# Mutations in a minibinder against a Bacillota C4 zinc finger protein

The target was a topoisomerase DNA-binding C4 zinc finger domain protein from Bacillota. Its site combined a patch of aromatic and aliphatic residues with a largely basic helical surface. All structures and binding effects described here were computed, not measured.

Target sequence: MKKKKNRKQLPEVICPYCGKKAVLRPASYLYGEKRIFTPETMFYVCSGYPDCNAYVSANQKNHRPLGIMADGELRNLRIQTHRALREIWTQGYMTKNSTYHWLSGKLALPEKETHVAMFSTYRCRETIRLANELLEERKEMEKKKQKGKPKGETKSHDNESHGTRYVSASGL

Starting binder sequence: MSPFEREVLRRARSIERDAEELELVAEELAKTSGSRYAGFLKERAIMISFEIEDKALGLKRLIAEGL

In silico complex, binder last:
């Protein structure tokens, strides 16, 4: 199916919170004229705005919605989801890429669809639960390895209490 | 320049671009008292900070493994 007039072929976007239509609007509609936004910065905004604070970014070229409309609570939950996942690779249990591969398997999603910025409330909460579960399991495995494999380790984990100096006793 | 050195530089420049964006967001946040716009700016600053941290960690690992 080929559509020459993209604007007339854009999908109707319905707000999942209140059932009203969403309207394509510039960022200035939400926040006023701000220098950090270009004229191409567009959002699908619930027609009940500001009482309903749901919106989603639009693609700059074809104006298609870039995901599921989110209110402020979901946007904050997405940040918390990022924070939980980031613990997995900042603690060194997996790489970032491996973490997303693992998550896509757990959620039964293709990797290309495993983007926190497009997650619903349910997927965000499930991701946080799964991440916390993995972190607890890995911390327990570390405790068992330390108890079963003592080395003349002097005290690497205490040097960080001396301000900003890094001590990589476990690292090379 | 070797391929390794090109990649290190490419990643460093990617971090620099993120830091420039973070500076813009921080400057806007310093001027802003509106709760919704300030909230947006805070969220964006947090997300850019996460990207910088992840890129910095990846760059550190690349250098360490590239010897």
């Amino acid at each position: 199916m080929k559509k020459k007039k993209n604007r007339k072929q854009l999908p109707e976007v319905i707000c999942p919170y209140c059932g009203k239509k969403a309207v394509l609007r510039p960022a200035s509609y939400l926040y006023g004229e701000k220098r950090i936004f270009t004229p191409e910065t567009m959002f699908y905004v619930c027609s009940g705005y500001p009482d309903c604070n749901a919106y989603v970014s639009a693609n700059q070229k074809n104006h298609r919605p870039l995901g599921i409309m989110a209110d402020g609570e979901l946007r904050n939950l997405r940040i918390q989801t990022h924070r939980a996942l980031r613990e997995i690779w900042t603690q060194g249990y997996m790489t970032k890429n491996s973490t997303y591969h693992w998550l896509s398997g757990k959620l039964a999603l293709p990797e290309k669809e495993t983007h926190v910025a497009m997650f619903s409330t349910y997927r965000c909460r499930e991701t946080i639960r799964l991440a916390n579960e993995l972190l607890e399991e890995r911390k327990e495995m570390e405790k068992k390895k330390q108890k079963g494999k003592p080395k003349g380790e002097t005290k690497s984990h205490d040097n960080e209490s001396h301000g900003t100096r890094y001590v990589s006793a476990s690292g090379l | 320049m070797s391929p390794f050195e090109r990649e290190v530089l490419r990643r460093a420049r990617s971090i620099e671009r993120d830091a420039e964006e973070l500076e813009l967001v921080a400057e806007e946040l310093a001027k802003t008292s509106g709760s919704r716009y300030a909230g947006f700016l805070k969220e964006r600053a947090i997300m850019i900070s996460f990207e910088i941290e992840d890129k910095a960690l990846g760059l550190k690992r690349l250098i360490a493994e590239g010897l």

In the 67-residue starting binder, Glu27 and Glu28 of helix 1 formed salt bridges with target Arg35. Along helix 2, Tyr37 and Phe40 lay against target Tyr31 and Phe37, while Phe50, Glu53 and Asp54 gathered around target Arg86. Each mutant was compared with its parent, the best design at that point.

(1) Mutant E21Q/R44Q was predicted to be affinity-enhancing and became the parent. Neither original residue had a stable target contact. Gln21, in helix 1, only grazed target Ile36, and Gln44, in helix 2, remained unengaged. The binder shifted, separating its Lys31 from the similarly charged target Arg35, so the benefit may have been indirect.

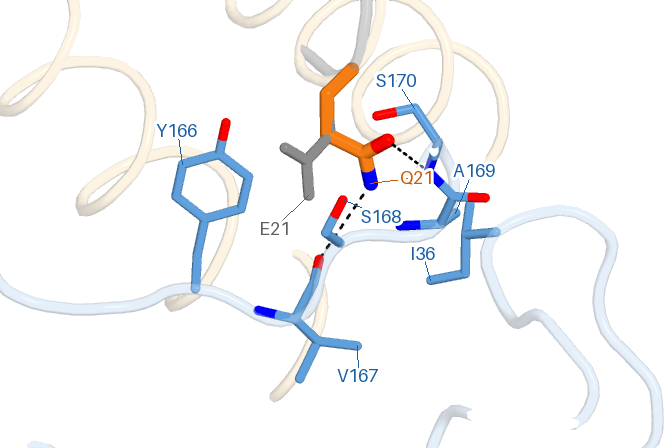
E21Q near target Ile36, with the old binder laid onto the new pose (old side chain gray, new orange, target residues blue). Dashes in these pictures mark polar contacts in a single prediction; the text counts only contacts that most of the models share.

(2) Y37D was predicted to be detrimental to binding relative to the parent. Binder Tyr37 had rested against target Tyr31, Lys34, Ile36 and Phe37, whereas aspartate merely brushed target Tyr49 in a shifted pose. A short carboxylate probably could not cover this largely nonpolar patch.

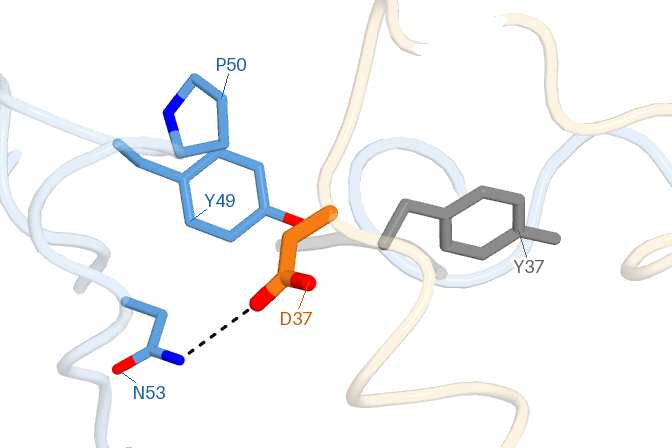
Y37D with target Tyr49, Pro50 and Asn53.

(3) For the binder carrying R36P/S49I, modelled association was disfavored relative to the parent. In helix 2, Arg36 had hydrogen-bonded to the backbone of target Pro50 and touched Asn53; proline only skimmed target Tyr31. The pose moved, but neither serine nor isoleucine at binder position 49 engaged the target, leaving the cause unresolved.

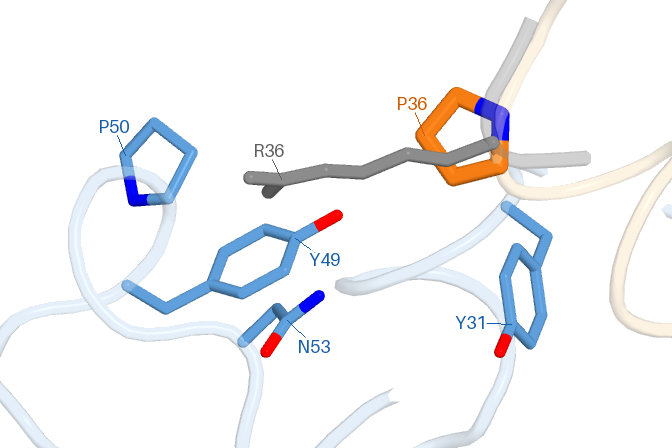
R36P with target Tyr31, Pro50 and Asn53.

(4) Mutant L24P/F50R was predicted to be strongly affinity-lowering and could not be placed reliably on the target. Binder Leu24 had lightly touched target Arg35 and Ile36, and Phe50 had lain against target His82, Arg83 and Arg86. Proline may have distorted helix 1, and arginine may have been repelled by the basic surface.

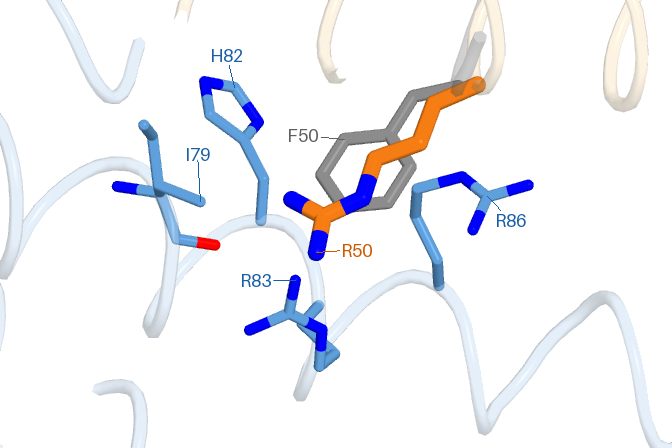
F50R laid onto the parent's pose, beside target His82, Arg83 and Arg86.

(5) M47F/F50D was expected to be highly detrimental to binding, and no dependable pose emerged. Both original helix 2 residues had contacted target His82. Although aspartate complemented the nearby arginines in charge, losing the broad ring of binder Phe50 may have mattered more; the added bulk at 47 could also have contributed.

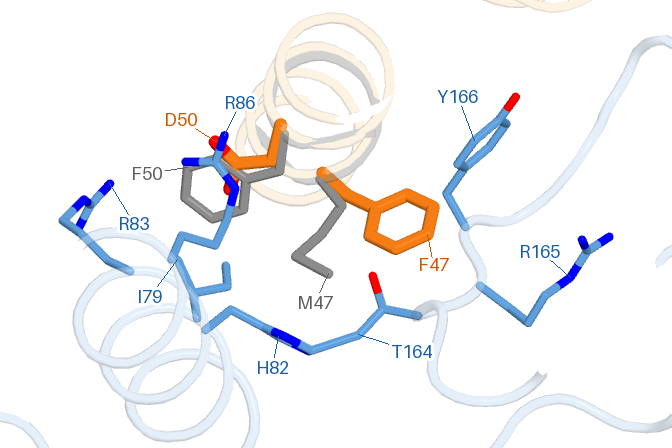
M47F/F50D laid onto the parent's pose, beside target Ile79, His82, Arg83 and Arg86.

(6) With R36P/I46V, computed association was favored over the parent, and both mutations were kept. Pro36 again traded arginine's hydrogen bond for marginal contact with target Tyr31, while Val46, like isoleucine, grazed target Ile79 and Arg83. Binder Glu43 gained packing against target Arg75, and Phe50 against target Ile79. The contrast with mutant 3 suggested that the accompanying mutation mattered.

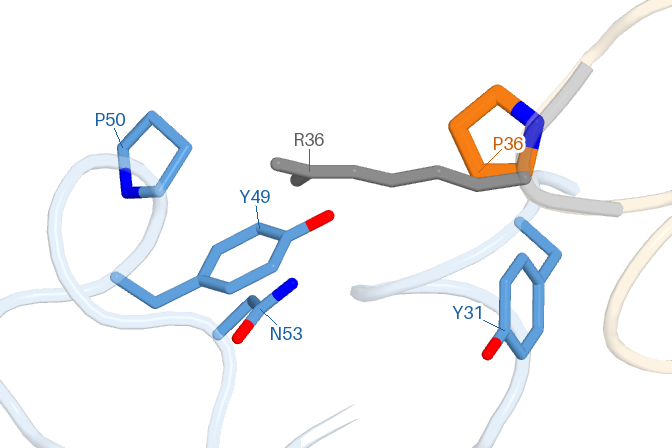
R36P with target Tyr31, Tyr49, Pro50 and Asn53.

(7) Mutant K31I was predicted to lower affinity sharply. It removed a helix 1 charge near target Arg35, which might have relieved repulsion, but isoleucine found no lasting contact. The pose changed, with binder Tyr37 losing target Lys34 and Ile36, and Phe40 losing target Phe37. These indirect losses may have outweighed new contacts elsewhere.

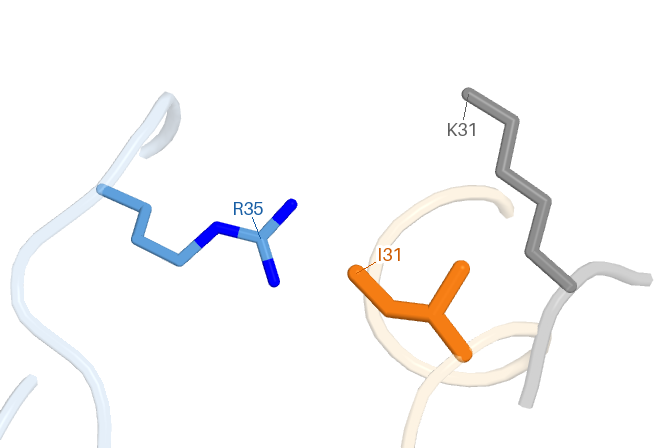
K31I with target Arg35.

(8) P36Y was computed to be very detrimental to binding. Tyrosine reached target Asn53, whereas proline had hardly touched the target. Binder Glu28 and Phe40 lost packing against target Ile36 and Phe43, respectively, but other contacts formed, and the exchange did not readily explain so large an effect.

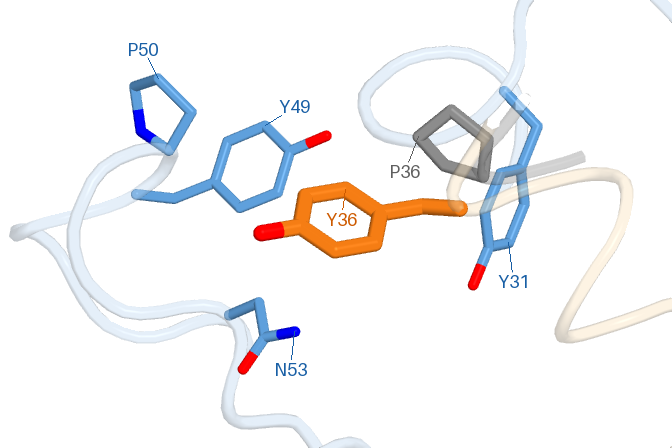
P36Y with target Tyr31 and Asn53.

(9) For the binder carrying S35G/V46I, predicted association was on par with the parent, which was retained. Loop position 35 had no persistent target contact as serine or glycine. Restoring Ile46 firmed up contact with target Ile79 without net benefit, suggesting that either branched side chain was acceptable.

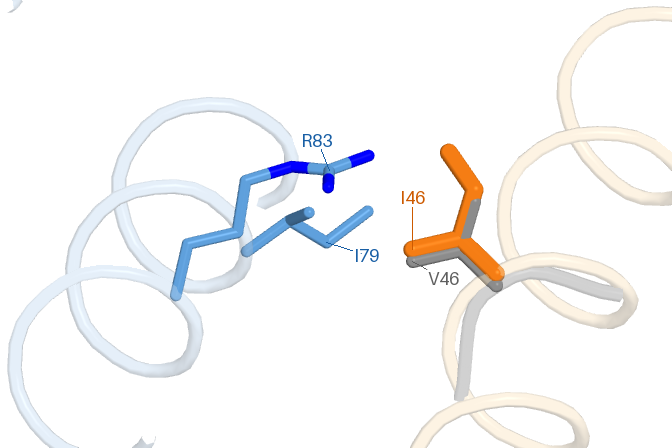
V46I with target Ile79 and Arg83.

(10) Mutant Y37W/F40Y was modelled as strongly affinity-lowering. Trp37 left tyrosine's partners for target Leu30, Phe43 and Val45, while Tyr40 kept target Phe37 and Phe43 but exchanged Tyr31 for Tyr55. The larger aromatic pair apparently pushed the binder into a less suitable position.

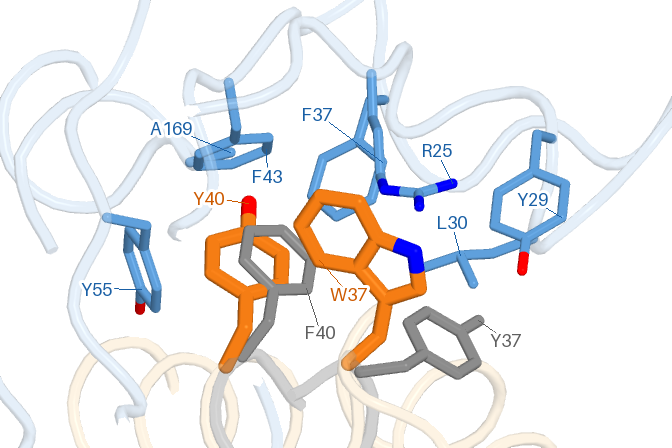
Y37W/F40Y with target Leu30, Phe37, Phe43 and Tyr55.

(11) L41V/E43D was expected to impair binding severely, and its placement was uncertain. In helix 2, Leu41 had brushed target Ile36, while Glu43 had lain against target Ile79 and formed a salt bridge with Arg75. Both mutations shortened the side chain, and aspartate may have lacked the reach for that bridge.

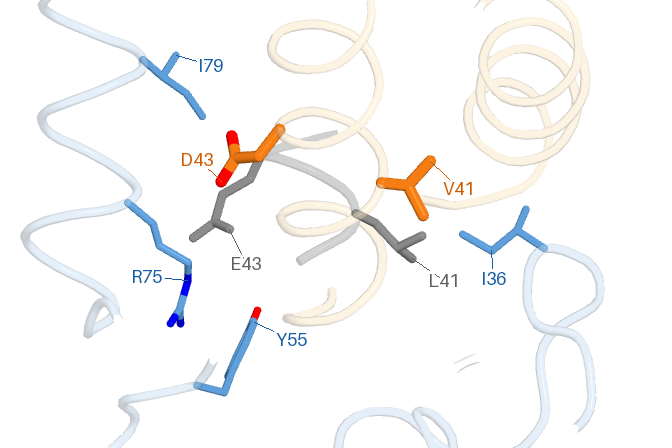
L41V/E43D with target Ile36, Arg75 and Ile79.

(12) With F50D/E53Y, modelled association was heavily disfavored. In a shifted pose, Asp50 paired with target Lys96, and Tyr53 hydrogen-bonded to the backbone of target Asn97. These gains apparently could not replace the packing of binder Phe50 or the salt bridges from Glu53 and Asp54 to target Arg86.

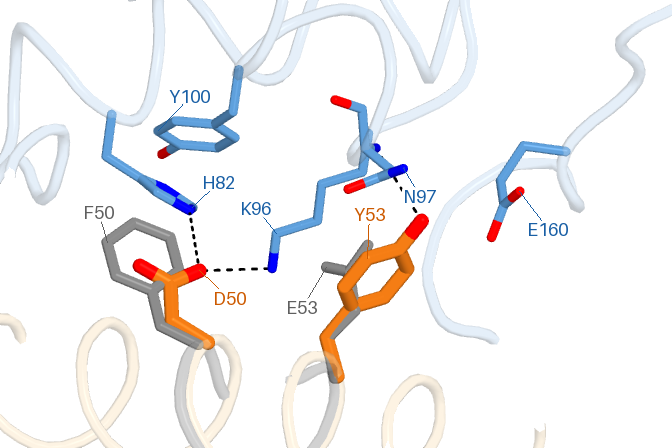
F50D/E53Y with target His82, Lys96 and Asn97.

(13) Mutant P36R/I48G was predicted to reduce affinity greatly. Restored Arg36 hydrogen-bonded to target Tyr49, but binder Phe50 slid from target Ile79, Arg83 and Arg86 toward Tyr100. Binder Ile48 had made no stable target contact, so glycine may have acted by loosening helix 2, although its effect was not isolated.

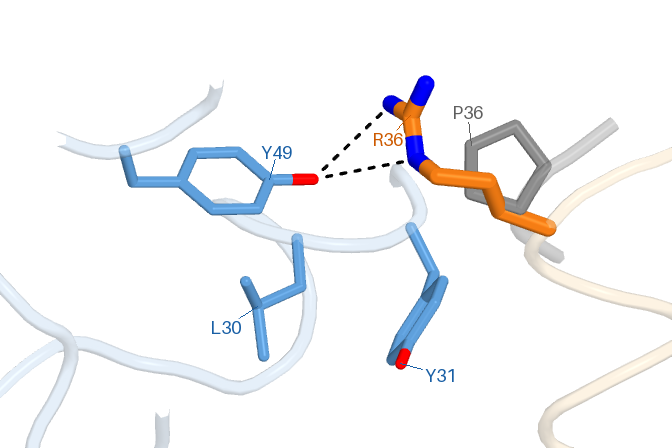
P36R with target Leu30, Tyr31 and Tyr49.

(14) Y37Q/F50Y was computed to be detrimental to binding. As the pose moved, Gln37 kept only target Tyr31 among tyrosine's partners, and Tyr50 held target His82 and Arg86 but lost Ile79 and Arg83. Both replacements were more polar and plausibly gave poorer nonpolar packing.

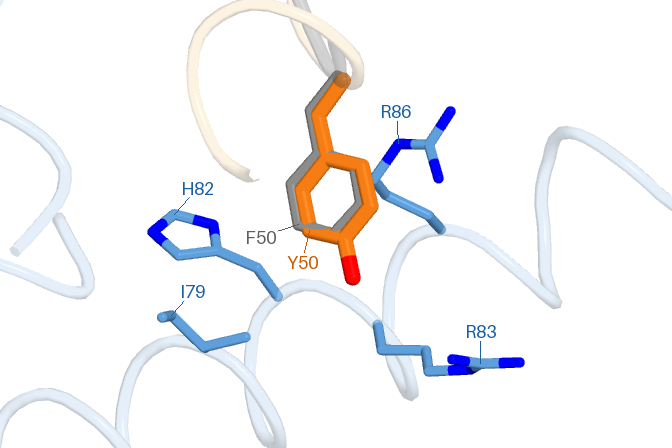
F50Y with target Ile79, His82, Arg83 and Arg86.

(15) For the binder carrying L41W/E53L, predicted association was strongly disfavored, with no trustworthy pose. Tryptophan may have been too bulky where Leu41 had grazed target Ile36, and Leu53 could not supply glutamate's salt bridge to target Arg86. Either mutation could have been responsible.

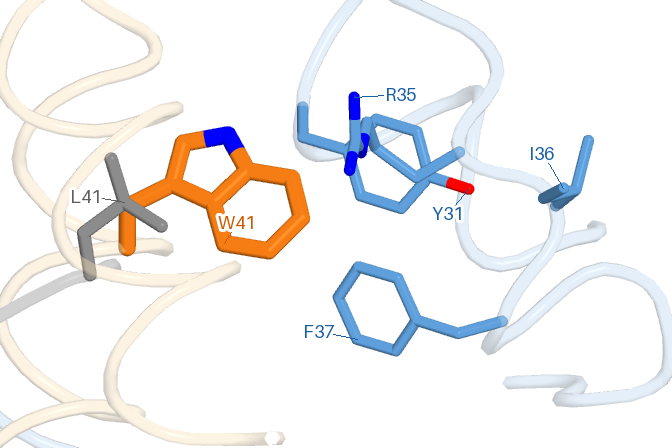
L41W with target Tyr31, Arg35, Ile36 and Phe37.

(16) Mutant Y37R was predicted to be affinity-enhancing and was carried forward. Arginine gave up target Lys34, Ile36 and Phe37, lay along Leu30, Tyr31 and Gly32, and hydrogen-bonded to the Leu30 backbone. Its long stem and hydrogen-donating tip probably suited this surface. In the shifted pose, binder Gln21 also hydrogen-bonded to the backbone of target Arg35.

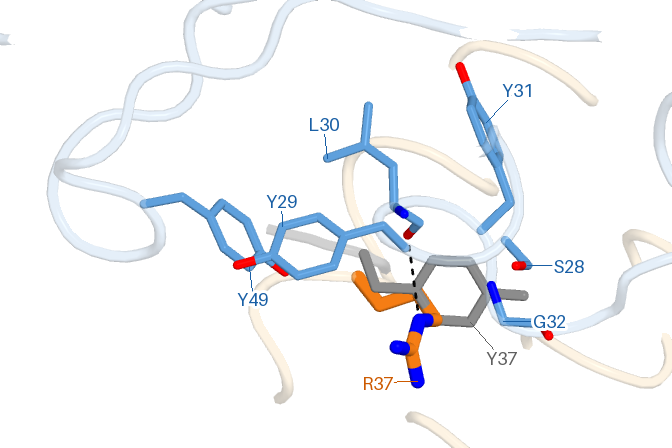
Y37R with target Leu30, Tyr31 and Gly32.

The best design overall carried E21Q/R36P/Y37R/R44Q/I46V. It was predicted to bind far better than the starting binder, with a confidently modelled interface.

Final binder sequence: MSPFEREVLRRARSIERDAEQLELVAEELAKTSGSPRAGFLKEQAVMISFEIEDKALGLKRLIAEGL

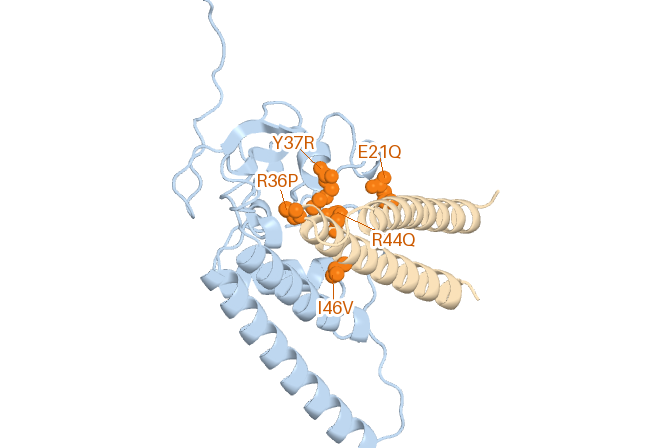
The final complex, with the target pale blue, the binder pale orange and side chains that differ from the start as orange spheres.

The predictions favored an interface carried mainly by binder helix 2. At one end, they preferred proline over tyrosine at 36, arginine at 37 for packing and backbone hydrogen bonding, and Phe40 among the target's tyrosines. Along the basic surface, they favored Glu43 opposite target Arg75, nonpolar Met47 and Phe50 against target His82, and acidic Glu53 and Asp54 around target Arg86. Neutral Gln21 and Gln44 added contacts with target Ile36 and Phe37, respectively. Support for most of these positions came from paired mutations, and for Asp54 from contacts alone.

The predictions disfavored aspartate at binder position 37 and isoleucine in place of Lys31, as well as every pair that replaced Phe50, resized Leu41 or removed the charge of Glu53. Pairs placing proline or glycine within a helix, at 24 or 48, also fared poorly.